The target is the CP-type G domain of mitochondrial Genetic interactor of prohibitins 3 from Candida albicans.

Target sequence: IPKLQQVLSTIPVDAPLVYVFSANDFPMGINKDIFQYRPPQQIYFVMTKSDILIPKTNVAFYNNFKKFLQNYMFKKFNVPRENVFIASGKDRWKMTDLYHFIPNYSYIIGDTNCGKSTLVKSLLINHHVKHWKYEALQQRPDEKQSSSASLKNKDFKKLDRLIDSFSSKNGPGTSHIPGFTRDVVPVDIDGIKELFDVPGFTTN

Starting minibinder: MKTVEEVEKISEELLPDFKKNPVKIFDALMKLTSEQQEELAKKKGIDIDDYFIETRNDVAFILFFYYLREYRKLMRRKNQ

Modelled complex:
């Protein structure tokens, strides 16, 4: 398992970074050595595994927690508050917002077991679910008039099987790009946004 | 309003069930005044000067994450 510096040596110095870390490891889960190699303004932080800690039905709690985290990252590391995002890891609830948060051509980094792979898969699945839903609704013109048009239970079961099949297809090591370390994997979200999935590092 | 010792005891009693309802510990911490929250944080060895503090919510979140770490320690011992 590579160390942070080894991972960064393969990433263009001006590329946006998305640093994924777990709520379970806060505040120790951020390897501050990253700031020796990249300015805070270039790095976008995503907290994962927050679903156990943050009740989604309590908007005030969520907003206060988000402000707390943004202020911590700003005071401690001079990270812009707008560069901090809280993901709801299990249910893909905020994945459209996460899509817009992440810069195009970003390199997704994080310590091992931070939830980075699940997050990247959730982004891919969320886009394909939206596209599949849009195509399905185009074939039902009388349902196009409502933004609340939704899939039925049998459609969700079919979708779950698609997700499982898609997840097994996008395993690591399927692409080896000359000039990269062997483990950097390009991820094309939707033909518009492309990300680079970087192997997890260790701080040991 | 409760004392620091009362809230500390409540939080420790709630700790084994942290995963089921973590907001209960946060709500208990919010029963303290700002001064009491800071007193508890110092008692737990937390340097609150590392954090941006505007409201009682902020110190309560600092303590909340302290109890999350204690919960994870407790669960590691049980899984050994």
């Amino acid at each position: 398992i590579p160390k942070l510096q080894q991972v960064l040596s393969t990433i263009p110095v001006d590329a946006p970074l998305v640093y994924v870390f777990s709520a379970n490891d806060f505040p120790m889960g951020i390897n501050k050595d990253i700031f020796q190699y990249r300015p805070p303004q270039q790095i976008y932080f995503v907290m994962t595994k927050s679903d156990i800690l943050i009740p989604k039905t309590n908007v005030a709690f969520y907003n206060n927690f988000k402000k707390f985290l943004q202020n911590y990252m700003f005071k401690k590391f001079n990270v812009p508050r707008e560069n901090v995002f809280i993901a709801s890891g299990k249910d893909r609830w905020k994945m459209t917002d996460l899509y817009h948060f992440i810069p195009n051509y970003s390199y997704i980094i994080g310590d091992t077991n931070c939830g980075k792979s699940t997050l990247v898969k959730s982004l891919l699945i969320n886009h394909h679910v939206k596209h599949w839903k849009y195509e399905a609704l185009q074939q039902r013109p009388d349902e196009k008039q409502s933004s609340s048009a939704s899939l039925k239970n049998k459609d969700f079961k079919k979708l779950d099987r698609l997700i499982d099949s898609f997840s097994s297809k996008n395993g690591p090591g399927t692409s080896h790009i000359p000039g990269f370390t062997r483990d950097v994997v390009p991820v094309d979200i939707d033909g518009i946004k492309e990300l680079f999935d970087v192997p997890g590092f260790t701080t040991n | 309003m409760k004392t620091v010792e009362e809230v500390e005891k409540i939080s420790e009693e709630l700790l084994p069930d942290f995963k089921k309802n973590p907001v209960k510990i946060f709500d208990a911490l919010m029963k303290l005044t700002s001064e009491q929250q800071e007193e508890l944080a110092k008692k737990k060895g937390i340097d609150i000067d590392d954090y941006f503090i505007e409201t009682r919510n902020d110190v309560a979140f600092i303590l909340f994450f302290y109890y999350l770490r204690e919960y994870r320690k407790l669960m590691r011992r049980k899984n050994q």

All structures and binding changes described here are computational predictions, not laboratory measurements.

## Design 1: F18->Y and F65->M

Together, F18->Y and F65->M slightly underperform the starting binder in silico. In binder helix 2, Y18 lies against target I52 instead of L53. In helix 4, M65 keeps target F26, L53 and F65 but trades F68 for A23. The binder's loop also loses backbone hydrogen bonds to target K75. Neither substitution can be blamed alone, and the starting binder remains the incumbent, the best design so far.

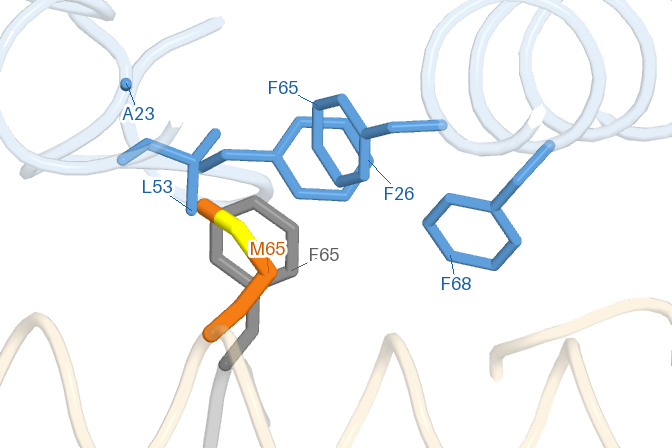
F65->M with target A23, F26, L53, F65 and F68; in close-ups, the old side chain is gray, the new one orange and the target's residues blue. Throughout, dashed lines are the polar contacts of just the one model drawn; the text counts only contacts that most of the models share.

## Design 2: F65->L and K78->L

Predicted binding is about the same with F65->L and K78->L, so neither is kept. The smaller L65 still meets the aromatic cluster of target F26, F65 and F68, though it lets go of L53. Binder position 78, near the end of helix 4, has no lasting target contact with either side chain.

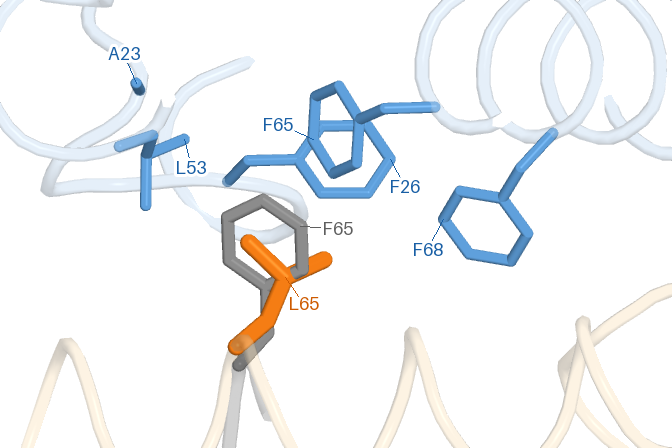
F65->L with target A23, F26, L53, F65 and F68.

## Design 3: Y51->W

The loop substitution Y51->W is expected to reduce affinity and is dropped. Binder Y51 rests on target F68 and Y72, with a backbone hydrogen bond to K75. Tryptophan adds target F26 and P27 but loses that bond, and binder I62 leaves target F68. The larger ring may gain its reach by disturbing its neighbors.

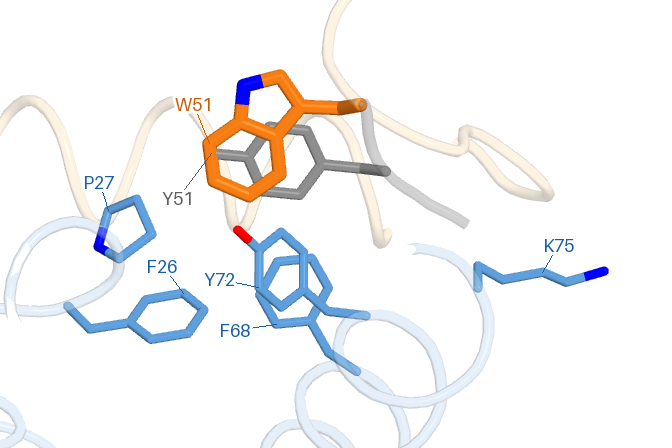
Y51->W with target F26, P27, F68, Y72 and K75.

## Design 4: D50->E and D58->Y

Combining D50->E with D58->Y leaves predicted binding essentially unchanged. Loop position 50 exchanges its salt bridge to target K76 for a backbone hydrogen bond. In helix 4, Y58 only grazes target F68, against which the aspartate sits. The binder shifts, bringing its K19 into a salt bridge with target D51, so gains and losses may cancel. The incumbent stays.

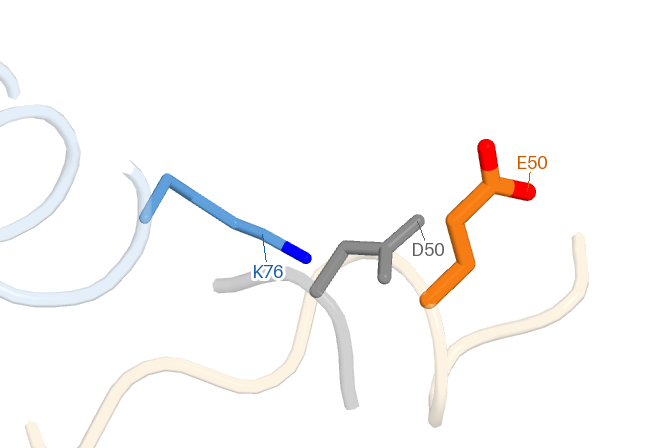
D50->E with target K76.

## Design 5: D50->E

On its own, D50->E is predicted to be harmless, but it offers no gain and is not kept. Glutamate preserves the salt bridge to target K76, which suggests that this loop can accommodate a longer acid.

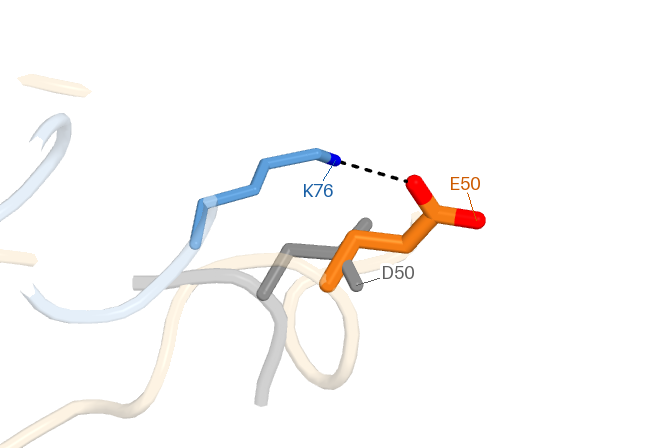
D50->E beside target K76.

## Design 6: F18->L and R72->Y

With F18->L and R72->Y, the binder is predicted to bind more weakly. L18 gives up target L53 and only brushes I52. In helix 4, Y72 still touches and hydrogen-bonds to target N24, but a neutral ring cannot replace arginine's salt bridge with target D25. Either loss could matter, and both substitutions are discarded.

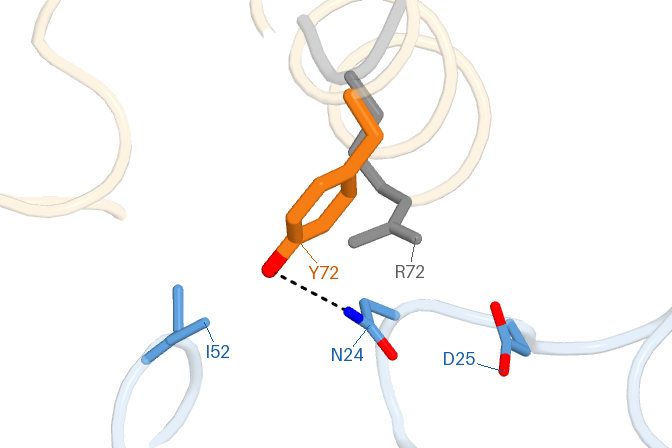
R72->Y with target N24, D25 and I52.

## Design 7: F65->L

F65->L alone roughly matches the incumbent in silico and does not replace it. Here leucine reaches the same target residues as phenylalanine: F26, L53, F65 and F68. This hydrophobic patch apparently does not require an aromatic partner.

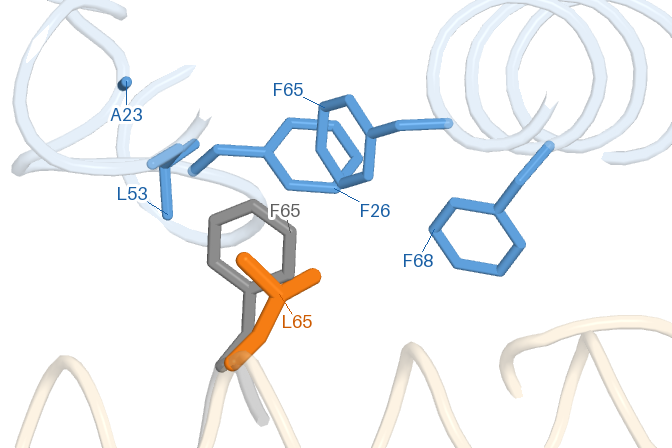
F65->L among target A23, F26, L53, F65 and F68.

## Design 8: F65->L and L68->M

Pairing F65->L with L68->M is expected to enhance affinity slightly, and this design becomes the incumbent. L65 retains the phenylalanine's contacts. One turn along helix 4, binder L68 touches only target L53, whereas M68 also reaches N24 and I52. Since F65->L alone is neutral, the longer, flexible methionine probably supplies the gain, at least alongside L65.

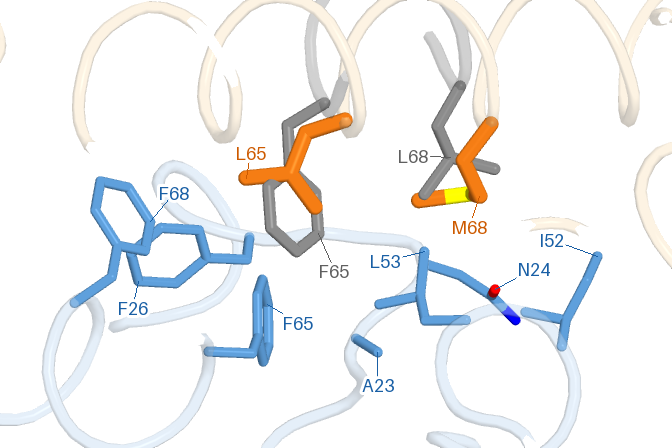
F65->L and L68->M with target A23, N24, F26, I52, L53, F65 and F68.

## Design 9: F61->Y

Predicted binding is weaker after F61->Y in helix 4, which is rejected. Tyrosine stays against target F61, F65 and F68 but loses N64, while binder I62 and L65 both part from target F68. The added hydroxyl may be awkward to fit into this largely nonpolar site.

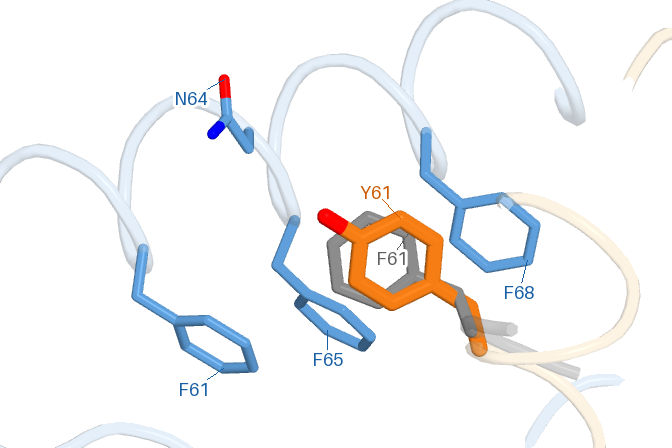
Binder F61->Y with target F61, N64, F65 and F68.

## Design 10: P22->S and K31->S

The helix 2 substitutions P22->S and K31->S make little difference to predicted binding, and the incumbent stands. Binder P22 rests on target L53 and P55, while serine instead hydrogen-bonds to the L53 backbone. Position 31 has no consistent target contact before or after. The new bond may simply offset the lost packing.

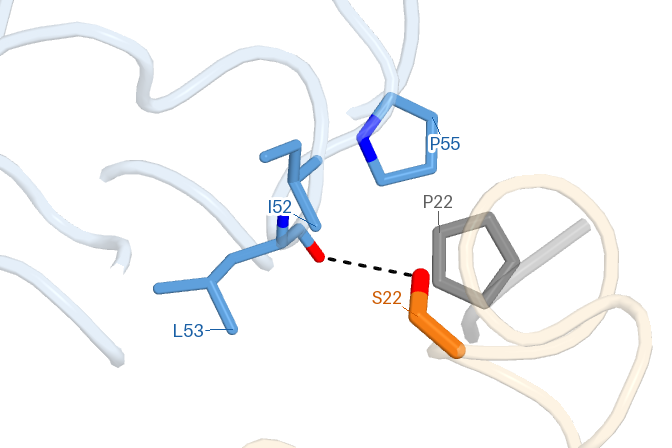
P22->S with target I52, L53 and P55.

## Design 11: V23->W and M68->R

The combination of V23->W and M68->R is predicted to be harmful and is set aside. In helix 2, V23 fits against target P55 and F61, but the bulky tryptophan merely skims P55. R68 hydrogen-bonds to target N24 and keeps L53, yet loses I52. Poorer nonpolar packing at either site could be responsible.

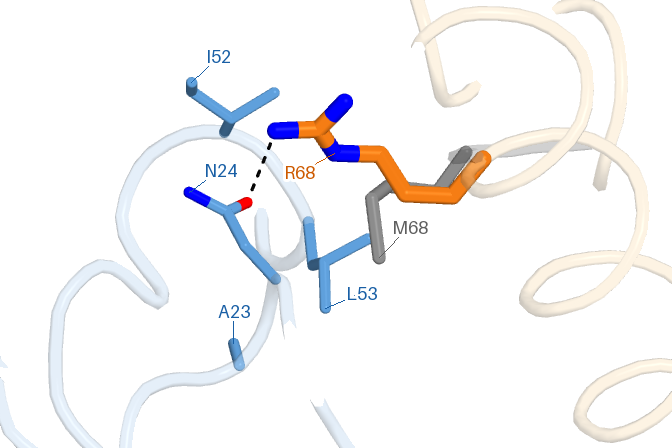
M68->R with target A23, N24, I52 and L53.

## Design 12: V23->S and F52->D

V23->S with F52->D is expected to reduce affinity sharply, so the incumbent stays. S23 gains a hydrogen bond to target N58 but leaves P55. In the loop, D52 forms a salt bridge with target K75 but loses K76. Meanwhile, binder F18 separates from target I52 and L53, and binder E54 loses its own salt bridge to K75. The new polar contacts seem poor compensation, though the cost cannot be assigned to either substitution.

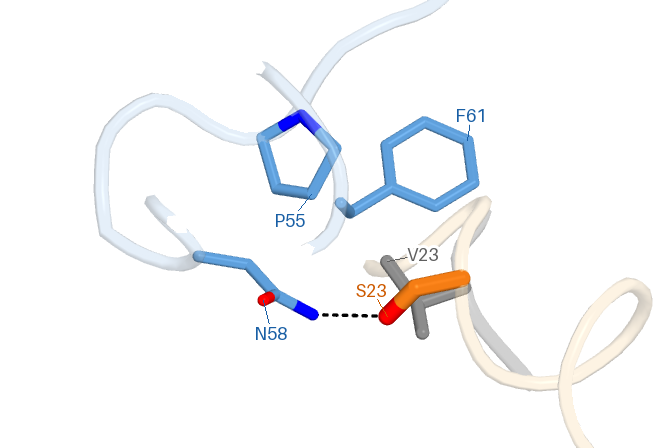
V23->S with target P55, N58 and F61.

## Design 13: F61->M and F64->L

A binder carrying F61->M and F64->L is predicted to bind more tightly and takes over as incumbent. Both helix 4 positions keep their partners: M61 meets target F61, N64, F65 and F68, and L64 meets target L53 and F61. Nearby, binder N57 gains a hydrogen bond to target N64. Slimmer side chains may let the helix settle better, but their separate contributions are unknown.

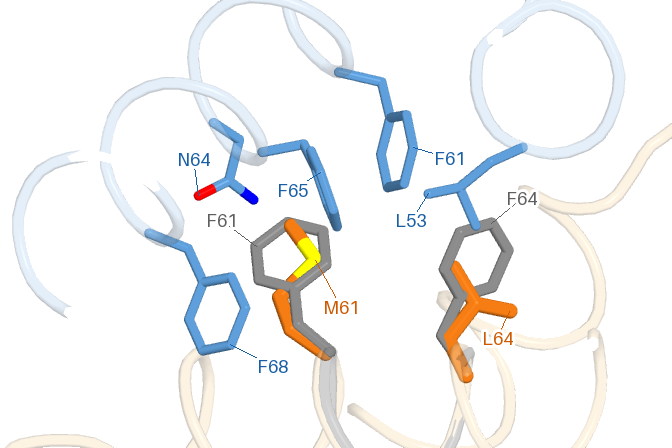
Binder F61->M and F64->L with target L53, F61, N64, F65 and F68.

## Design 14: D50->K and Y71->W

D50->K plus Y71->W is predicted to be harmless, without a gain that would carry it forward. In the incumbent, loop residue D50 only grazes target Y72 and K76, as does the lysine, which may explain why charge reversal is tolerated. At position 71 in helix 4, either ring lies against target I52.

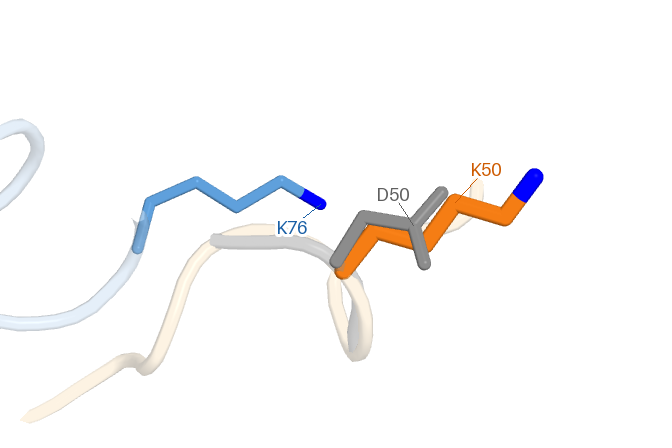
D50->K with target K76.

## Design 15: P22->S

By itself, P22->S outperforms the incumbent in silico and is adopted. Serine gives up target P55 but hydrogen-bonds to the backbone of L53 while staying packed against that residue. Proline cannot donate such a bond, so this plausibly accounts for the gain. Design 10 has the bond without the packing, but it also includes K31->S and lacks M61 and L64, leaving the cause of the different outcomes uncertain.

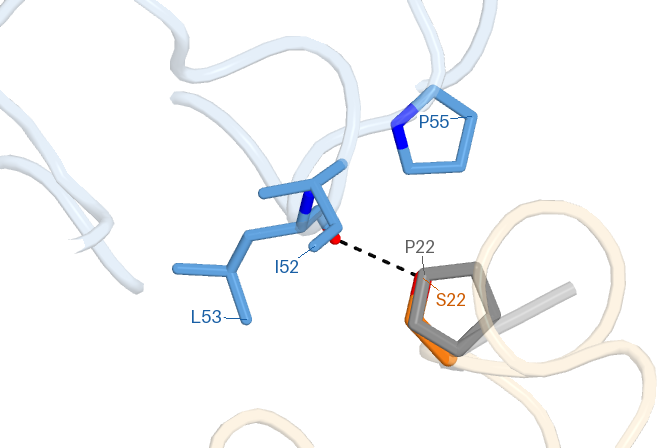
P22->S beside target I52, L53 and P55.

## Design 16: Y51->L and D58->Y

Predicted binding is far weaker with Y51->L and D58->Y, and the pair is rejected. In the incumbent, Y51 rests on target P27 and Y72, and D58 on target F68. The variant cannot be placed reliably on the target, so no new contacts explain the result. Because design 4 tolerates D58->Y, losing the Y51 ring is the likelier cause, although the backgrounds differ.

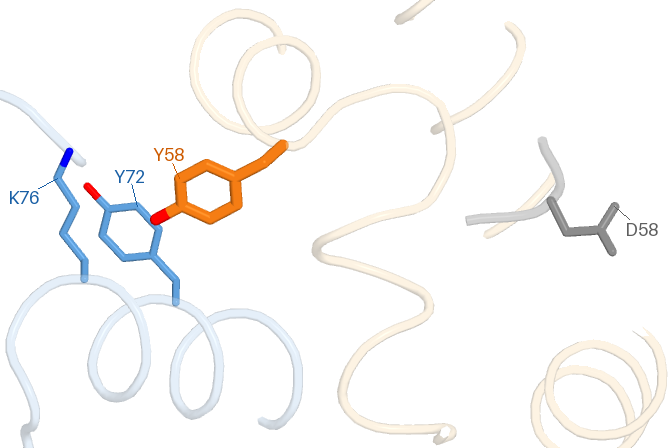
D58->Y with target Y72 and K76, with the old binder superimposed on the new pose.

## What the predictions favor

The best variant is design 15, which carries P22->S, F61->M, F64->L, F65->L and L68->M. It is predicted to bind far more tightly than the starting binder, through a confidently modelled interface.

Final sequence: MKTVEEVEKISEELLPDFKKNSVKIFDALMKLTSEQQEELAKKKGIDIDDYFIETRNDVAMILLLYYMREYRKLMRRKNQ

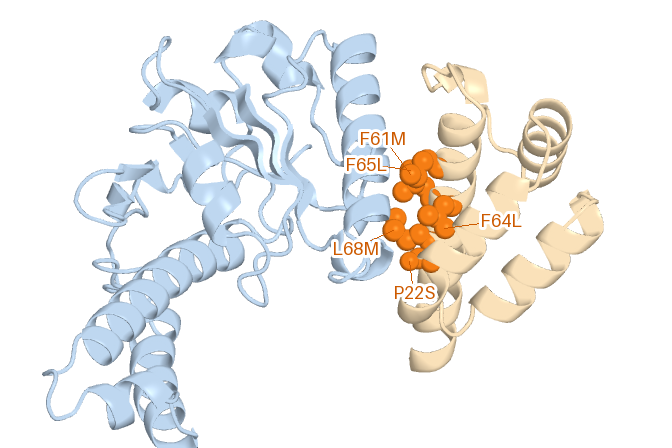
The whole final complex, with the target pale blue, the binder pale orange and side chains that differ from the start as orange spheres.

Binder helix 4 carries the hydrophobic center of the interface, against target F26, I52, L53, F61, F65 and F68. Although much of this surface is aromatic, the predictions favor methionine at binder positions 61 and 68 together with leucine at 64 and 65. Polar residues flank this center, with binder N57 bonding to target N64 and binder R72 to the backbone of target N24.

In helix 2, the favored arrangement places serine at 22, bonded to the backbone of target L53, amid nonpolar F18 and compact V23. The binder's loop keeps aromatic Y51 against target P27 and Y72, and F52 and acidic E54 against target K75. Binder positions 50 and 71 appear tolerant of the substitutions tried.

The predictions argue against tryptophan at binder position 51 and tyrosine at 61. They also disfavor, as pairs, F18->L with R72->Y, V23->W with M68->R and, most strongly, V23->S with F52->D and Y51->L with D58->Y. Overall, they favor adding polar contacts where the surrounding hydrophobic packing largely survives.